Client: What chemical problem does this site pose?

Consultant: The target, a translation initiation factor from Calditrichota or possibly one domain of it, presents flexible lysines and arginines among polar side chains and glycine-rich loops. A binder must compete with water for these groups, with little hydrophobic surface to cover.

Client: The target sequence is: MNRKNLVYSTVPDWQKEEEKVHSSQVPLPGQTAHLYRERKGRGGKTVTVIKNLQGDLKTLQKELQRHCGSGGSLKNNHIEIQGDHRQKAAEFLQKKGCKTKFIGG

The starting 87-residue minibinder is: NILEILEKYKDNPDGFSKKASEFAKLSEPVFDIQIDFGNILFKLDDDDADEDDEKKIKKRIKIIDKKVSKLSPEDKEIFDEFIRRLQ

Here is the predicted structure of the unmutated complex.
């Protein structure tokens, strides 16, 4: 599908900048997800952070949250999932054809 | 009182996720709402939370209320049981 983003004249100017990141046509196969484990909150709870992906990240976030069974957020084009779920997230992404790489601790 | 319920789980988010997962197979609409609950819980425990996060929580609660109002009678019964189990 050839998206002509320049033809959306009815969209407010502040939304124009987000259309470039709304490249829902970028498929997961061929991408490599970077999977981090971070500490967050008052108790230093583990959060799984997924970086280096393009596409419809809001939909991917929802799918990942459902697969991991956890709450989360989309922040700065990074998907955050409550808990230590790097392995579950990797399994889901690999099923969709995405490569995965575990980054540090 | 969504926030009152979720405050009980700020120190045990895995406990919330486990209970939500038990209901996930029963109703897709209820599971969708449970994910919204989980997102609020995640922000309640966020050290980097700011004023925008509070506005996002209020928006999420309105979305949840709307989703609950649209549930079928069967799904509403499942949702109500989930709420009882959280309390």
């Amino acid at each position: 599908m050839n998206r002509k983003n320049l033809v959306y004249s009815t969209v407010p100017d502040w939304q124009k900048e987000e259309e470039k990141v709304h490249s829902s046509q970028v498929p997961l196969p061929g991408q490599t997800a970077h999977l981090y484990r971070e500490r967050k909150g008052r108790g230093g709870k583990t959060v799984t952070v997924i970086k280096n992906l393009q596409g419809d990240l809001k939909t991917l976030q929802k799918e990942l949250q459902r697969h991991c069974g956890s709450g989360g957020s989309l922040k700065n084009n990074h998907i955050e999932i409550q808990g230590d779920h790097r392995q579950k997230a990797a399994e889901f992404l690999q099923k969709k054809g995405c490569k995965t790489k575990f980054i540090g601790g | 009182n969504i926030l009152e319920i979720l405050e009980k789980y700020k120190d045990n988010p895995d406990g919330f996720s486990k209970k939500a997962s038990e209901f996930a197979k029963l109703s897709e609409p209820v599971f969708d709402i449970q994910i919204d609950f989980g997102n609020i819980l995640f922000k309640l425990d966020d050290d980097d939370a700011d004023e925008d996060d509070e506005k996002k929580i209020k928006k999420r609660i309105k979305i949840i209320d709307k989703k609950v109002s649209k549930l079928s009678p069967e799904d509403k019964e499942i949702f109500d049981e989930f709420i009882r189990r959280l309390q």

Consultant: All structures and effects on binding here are computed from predictions of the interface, not measured. Each variant changes the template, the best binder so far.

Client: What does phenylalanine 42 to serine do?

Consultant: It ranks far lower, with no reliable pose. Binder Phe42, in helix 3, lies across the target's strands, touching Lys40, Val47, Gly72, Ser73, Glu80 and Gln82. Serine is probably too small and polar to cover them.

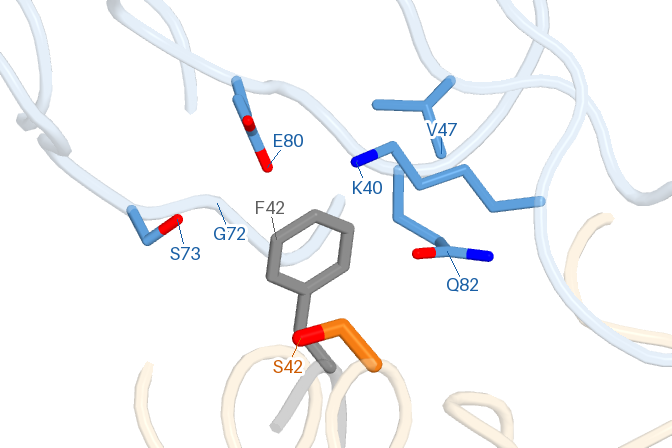
Phenylalanine 42 to serine near target Val47, Gly72 and Gln82, with the old side chain gray, the new orange and target residues blue. Throughout, dashed lines are the polar contacts of just the one model drawn; the discussion ignores those that don't recur across predictions.

Client: And aspartate 45 to asparagine with aspartate 47 to glutamate?

Consultant: The pair is expected to enhance affinity and becomes the template. At the end of helix 3, binder residue 45 trades a salt bridge with target Lys45 for hydrogen bonds to the target's Arg42 backbone. Loop residue 47 still touches target Gly41, and binder Asp11 gains a salt bridge to that arginine. Neither change can be credited alone.

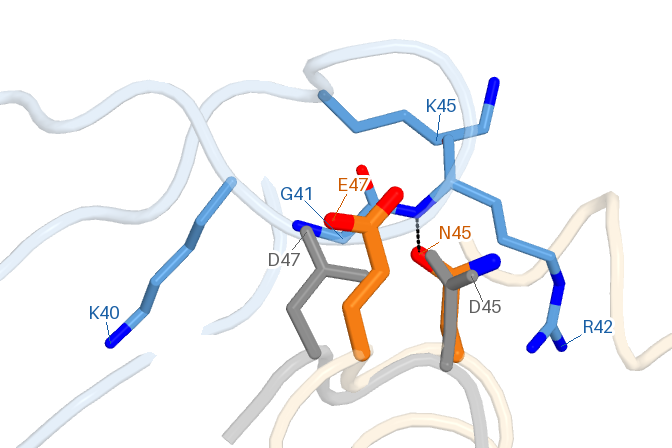
Aspartate 45 to asparagine and aspartate 47 to glutamate, beside target Gly41, Arg42 and Lys45.

Client: Glutamate 47 to isoleucine?

Consultant: The ranking is essentially unchanged, so the template stays. Contact shifts from target Gly41 to Arg42, suggesting that charge is dispensable here.

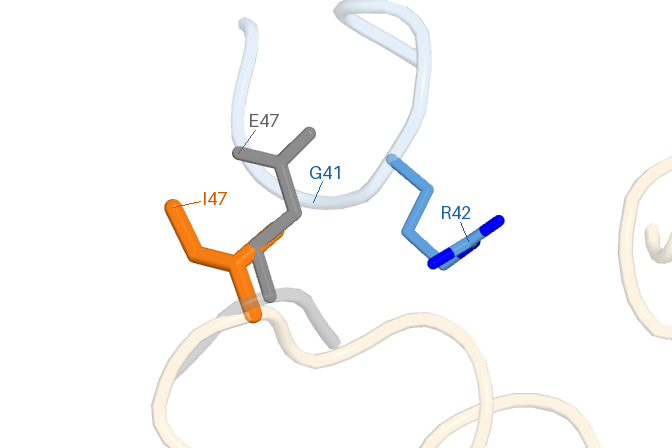
Glutamate 47 to isoleucine, beside target Gly41 and Arg42.

Client: Proline 13 to arginine, with phenylalanine 31 to methionine?

Consultant: This variant is predicted to bind more weakly. The positions still touch target Gln82 and Arg66 respectively, but binder Asn45 loses its backbone-to-backbone bond with target Arg42. Removing proline might disturb helix 2.

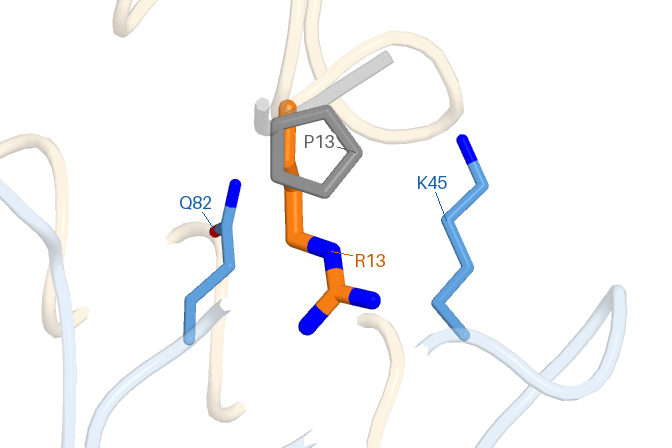
Proline 13 to arginine, beside target Lys45 and Gln82.

Client: What about aspartate 14 to isoleucine, phenylalanine 31 to tyrosine and glycine 38 to phenylalanine?

Consultant: They rank much lower, without a dependable pose. Isoleucine cannot make binder Asp14's hydrogen bond to target Gln82, and a ring at 38 may crowd target Gly71 and Gly72. Tyrosine's effect beside target Arg66 cannot be separated out.

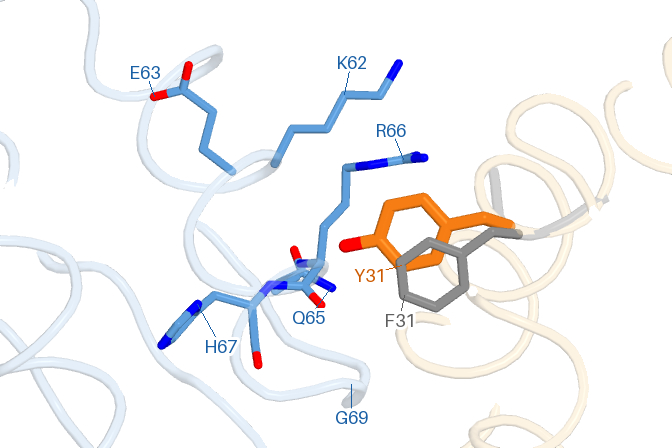
Phenylalanine 31 to tyrosine, laid onto the earlier pose near target Gln65, Arg66 and Gly69.

Client: Glutamate 28 to tryptophan, aspartate 32 to glutamine and glutamate 47 to asparagine?

Consultant: Affinity is expected to fall sharply, and no convincing pose emerges. Binder Glu28 forms a salt bridge with target Arg66, and binder Asp32 sits nearby. Removing these acids, plus the one beside target Gly41, plausibly weakens attraction to a basic surface.

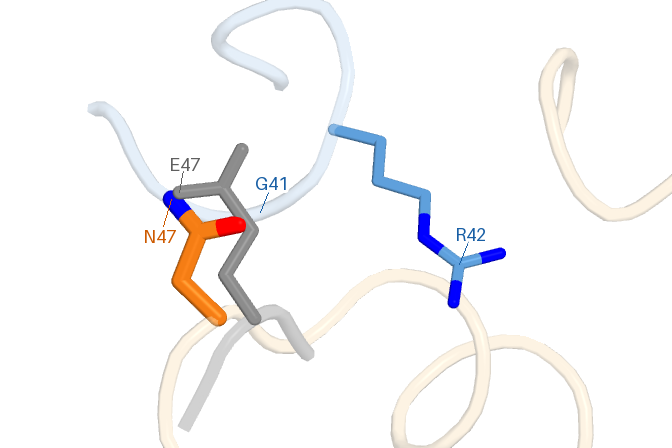
Glutamate 47 to asparagine, beside target Gly41 and Arg42.

Client: Phenylalanine 31 to lysine?

Consultant: It ranks higher and is carried forward. Like the ring, lysine rests against target Arg66, while binder Gln34 gains a hydrogen bond to the target's Gly69 backbone. Despite the like charges, a flexible chain with a polar tip may suit this spot better.

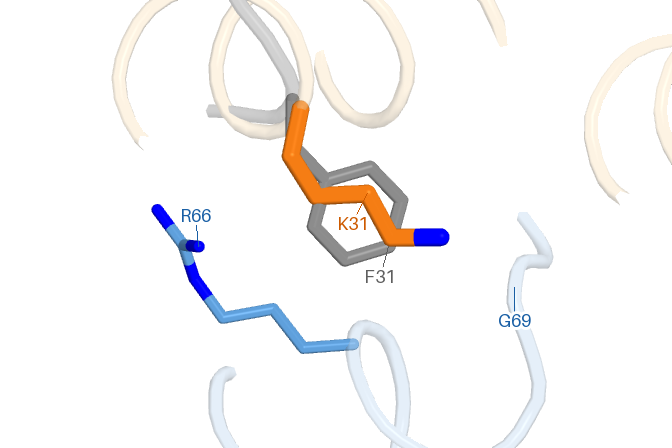
Phenylalanine 31 to lysine, beside target Arg66 and Gly69.

Client: Phenylalanine 42 to leucine?

Consultant: Much weaker binding is predicted, with no settled pose. Taken with the serine result, this suggests that the patch around target Val47 and Gly72 needs a broad, flat ring, and that hydrophobicity alone is insufficient.

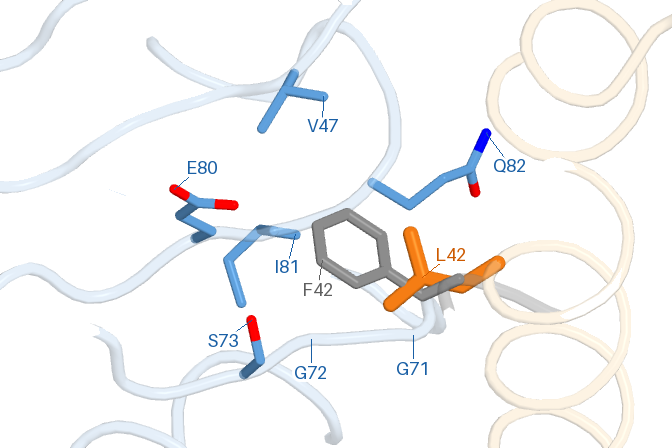
Phenylalanine 42 to leucine, near target Val47, Gly72, Glu80 and Gln82.

Client: Aspartate 14 to phenylalanine, with glutamate 47 to alanine?

Consultant: That ranks far lower. The ring touches target Lys45 and Gln82 but forfeits the hydrogen bond to the latter, a likely cost. Binder Pro13 loses contact with target Lys45, and the alanine only grazes target Gly41.

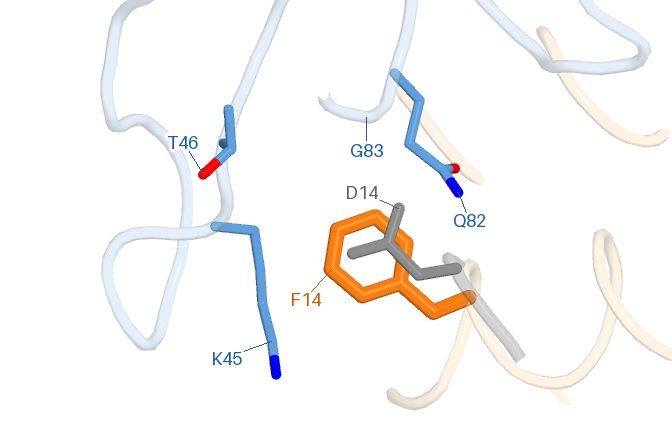
Aspartate 14 to phenylalanine, near target Lys45, Thr46 and Gln82.

Client: Asparagine 39 to serine and glutamate 47 to threonine?

Consultant: Together they are expected to reduce affinity greatly. Yet serine keeps the hydrogen bonds to target Gln65 and the Gly72 backbone, and threonine still meets target Gly41. Binder Lys31 leaves target Arg66, but the contacts hardly explain so large a drop.

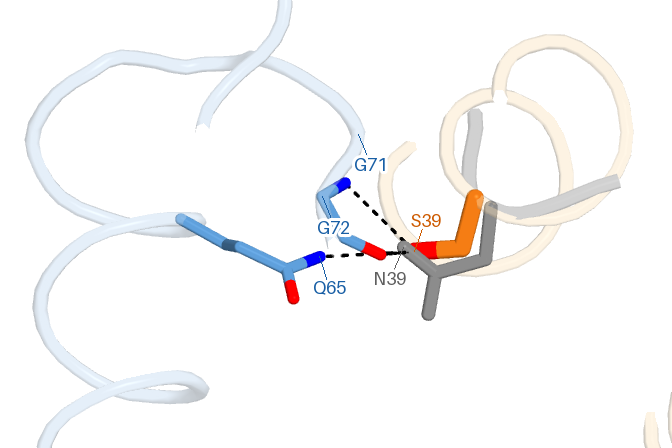
Asparagine 39 to serine, beside target Gln65, Gly71 and Gly72.

Client: Glycine 38 to serine?

Consultant: It ranks about level, so the template keeps glycine, which just brushes target Gly71. Serine reaches target Ser70, and binder Ser17 bonds to the target's Gly69 backbone, without evident benefit.

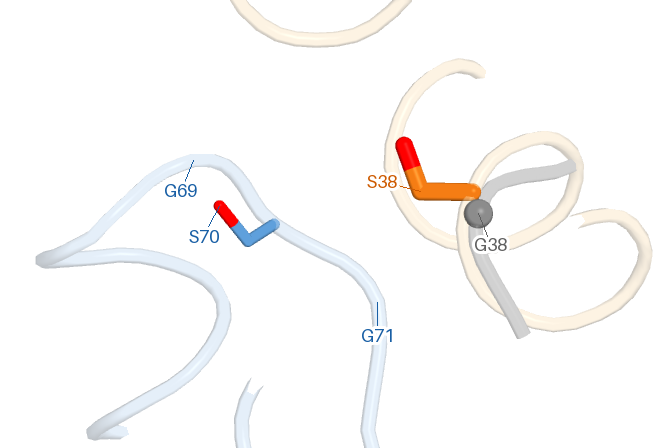
Glycine 38 to serine, beside target Gly69, Ser70 and Gly71.

Client: Serine 17 to aspartate, serine 21 to glutamine and glutamine 34 to isoleucine?

Consultant: This variant is predicted to bind more tightly and becomes the template. The helix 2 serines made little contact. Now Asp17 hydrogen-bonds to target Ser70 and His85, and Gln21 to target Ser70, Lys88 and the backbone of Cys68 and Gly69. Binder Asp14 adds bonds to target Thr46, while Ile34 gives up the bond to target Gly69. Longer polar side chains probably bridge a gap, though the three changes share the result.

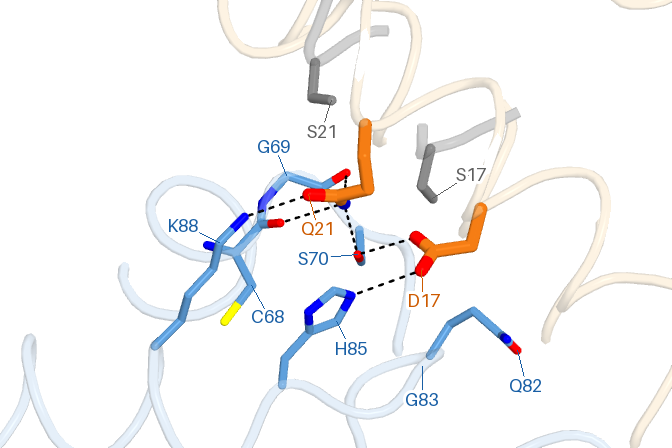
Serine 17 to aspartate and serine 21 to glutamine, near target Cys68, Ser70, His85 and Lys88.

Client: Aspartate 14 to valine and aspartate 17 to phenylalanine?

Consultant: The ranking drops steeply, and the pose becomes uncertain. Neither hydrophobic side chain can replace the aspartates' hydrogen bonds to target Thr46, Gln82, Ser70 and His85, which is the likely reason.

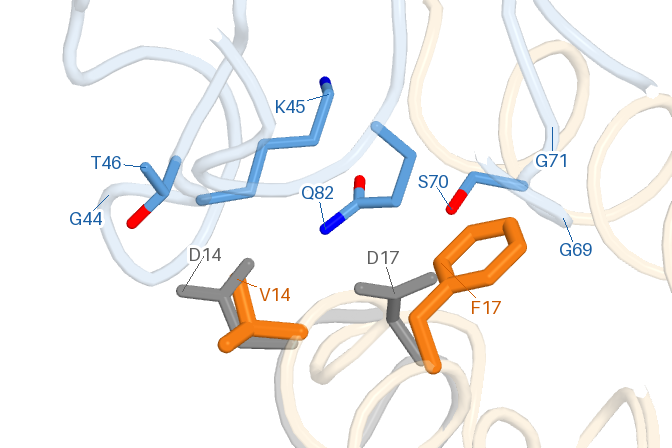
Aspartate 14 to valine and aspartate 17 to phenylalanine, laid onto the earlier pose near target Thr46, Ser70 and Gln82.

Client: Lysine 10 to tryptophan, isoleucine 35 to valine and glutamate 47 to alanine?

Consultant: Far weaker binding is expected. In helix 1, tryptophan leans on target Arg42 in place of a backbone hydrogen bond. Valine keeps target Gln65 and Gly69 but falls short of Arg66, and position 47 remains peripheral. New bonds elsewhere, including binder Asp14 to target Arg39, apparently do not compensate.

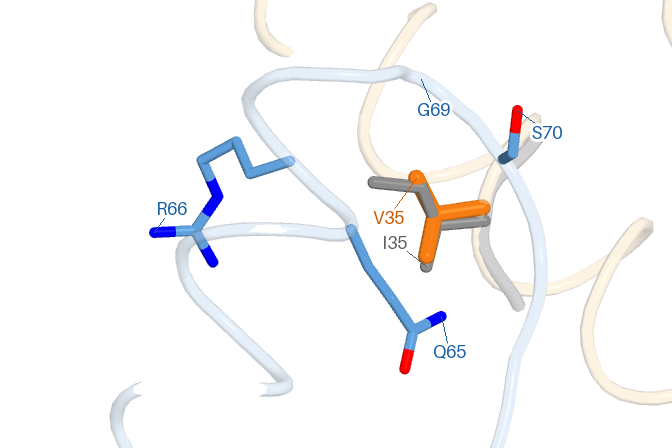
Isoleucine 35 to valine, beside target Gln65, Arg66 and Gly69.

Client: Lysine 31 to glutamine, isoleucine 35 to tyrosine and glycine 38 to asparagine?

Consultant: These rank much lower, with no trustworthy pose. In the template, Lys31 bonds to the target's Arg66 backbone, and Ile35 fits against target Gln65, Arg66 and Gly69. Extra bulk at 35 and 38 may hold helix 3 away.

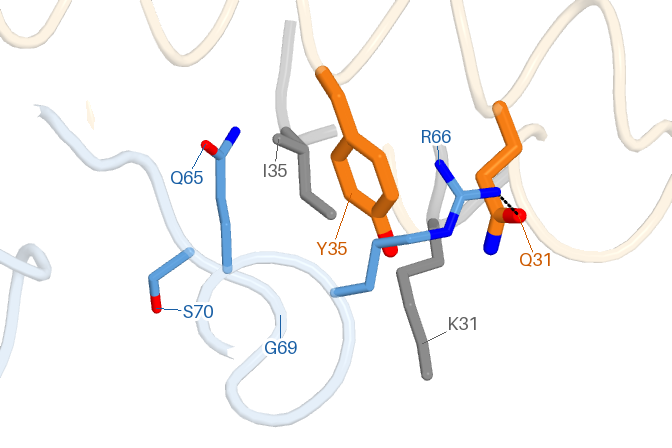
Isoleucine 35 to tyrosine and lysine 31 to glutamine, near target Gln65, Arg66 and Gly69.

Client: Aspartate 14 to glutamate, aspartate 17 to arginine and alanine 49 to aspartate?

Consultant: A large reduction in affinity is predicted. Glutamate keeps the charge but makes no lasting contact, arginine merely rests on target His85, and binder Gln21 loses its bonds to target Cys68, Gly69 and Ser70. The loop aspartate scarcely reaches target Lys75. Helix 2's network seems sensitive to length or charge.

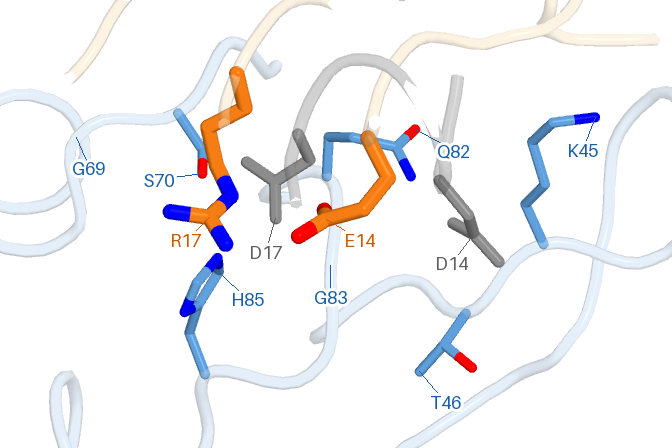
Aspartate 14 to glutamate and aspartate 17 to arginine, near target Thr46, Ser70, Gln82 and His85.

Client: Glycine 38 to serine, with lysine 58 to glutamate?

Consultant: It ranks lower. Serine hydrogen-bonds to target Ser70 and the Gly71 backbone, but binder Gln21 loses its own bond to that serine. Since this change was neutral before Gln21 arrived, the two may compete. Position 58, in helix 4, has no steady contact either way, but could still contribute.

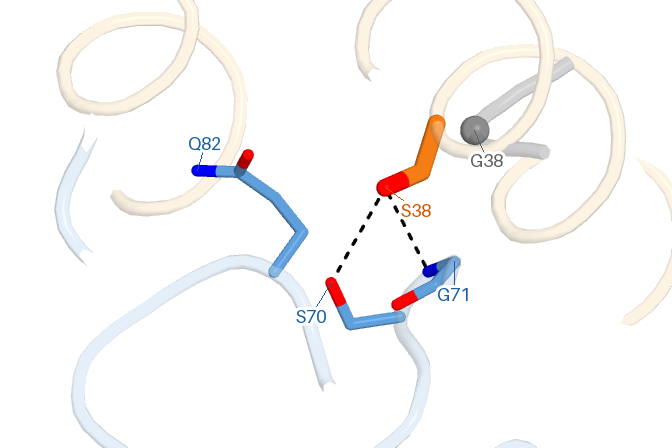
Glycine 38 to serine, near target Ser70, Gly71 and Gln82.

Client: Which design comes out best?

Consultant: The template carrying Asp17, Gln21, Lys31, Ile34, Asn45 and Glu47 ranks far higher than the start, with a confidently predicted interface. Its sequence is: NILEILEKYKDNPDGFDKKAQEFAKLSEPVKDIIIDFGNILFKLNDEDADEDDEKKIKKRIKIIDKKVSKLSPEDKEIFDEFIRRLQ

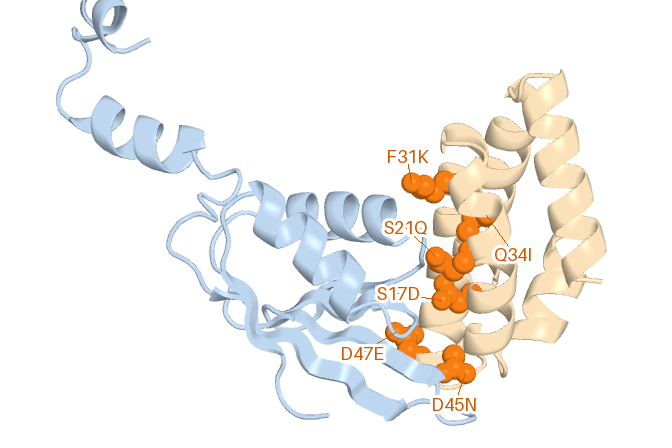
The whole final complex, with the target pale blue, the binder pale orange and side chains differing from the start as orange spheres.

Client: So what does this target want from a binder?

Consultant: The predictions favor an aromatic anchor, binder Phe42, on the target's strands, surrounded by well-placed polar groups. On helix 2, they favor short acids at 14 and 17 and glutamine at 21, facing target Thr46, Gln82, His85 and the Ser70 loop. On helix 3, they favor Lys31, Ile35 and acids at 28 and 32 around target Arg66, Asn39 at target Gln65, and Asn45 at the target's Arg42 backbone. Position 47 looks more tolerant.

They disfavor replacing the anchor with serine or leucine. Combined changes also suggest avoiding hydrophobic or longer replacements for the helix 2 aspartates, bulk at 38, and stripping acids from around target Arg66.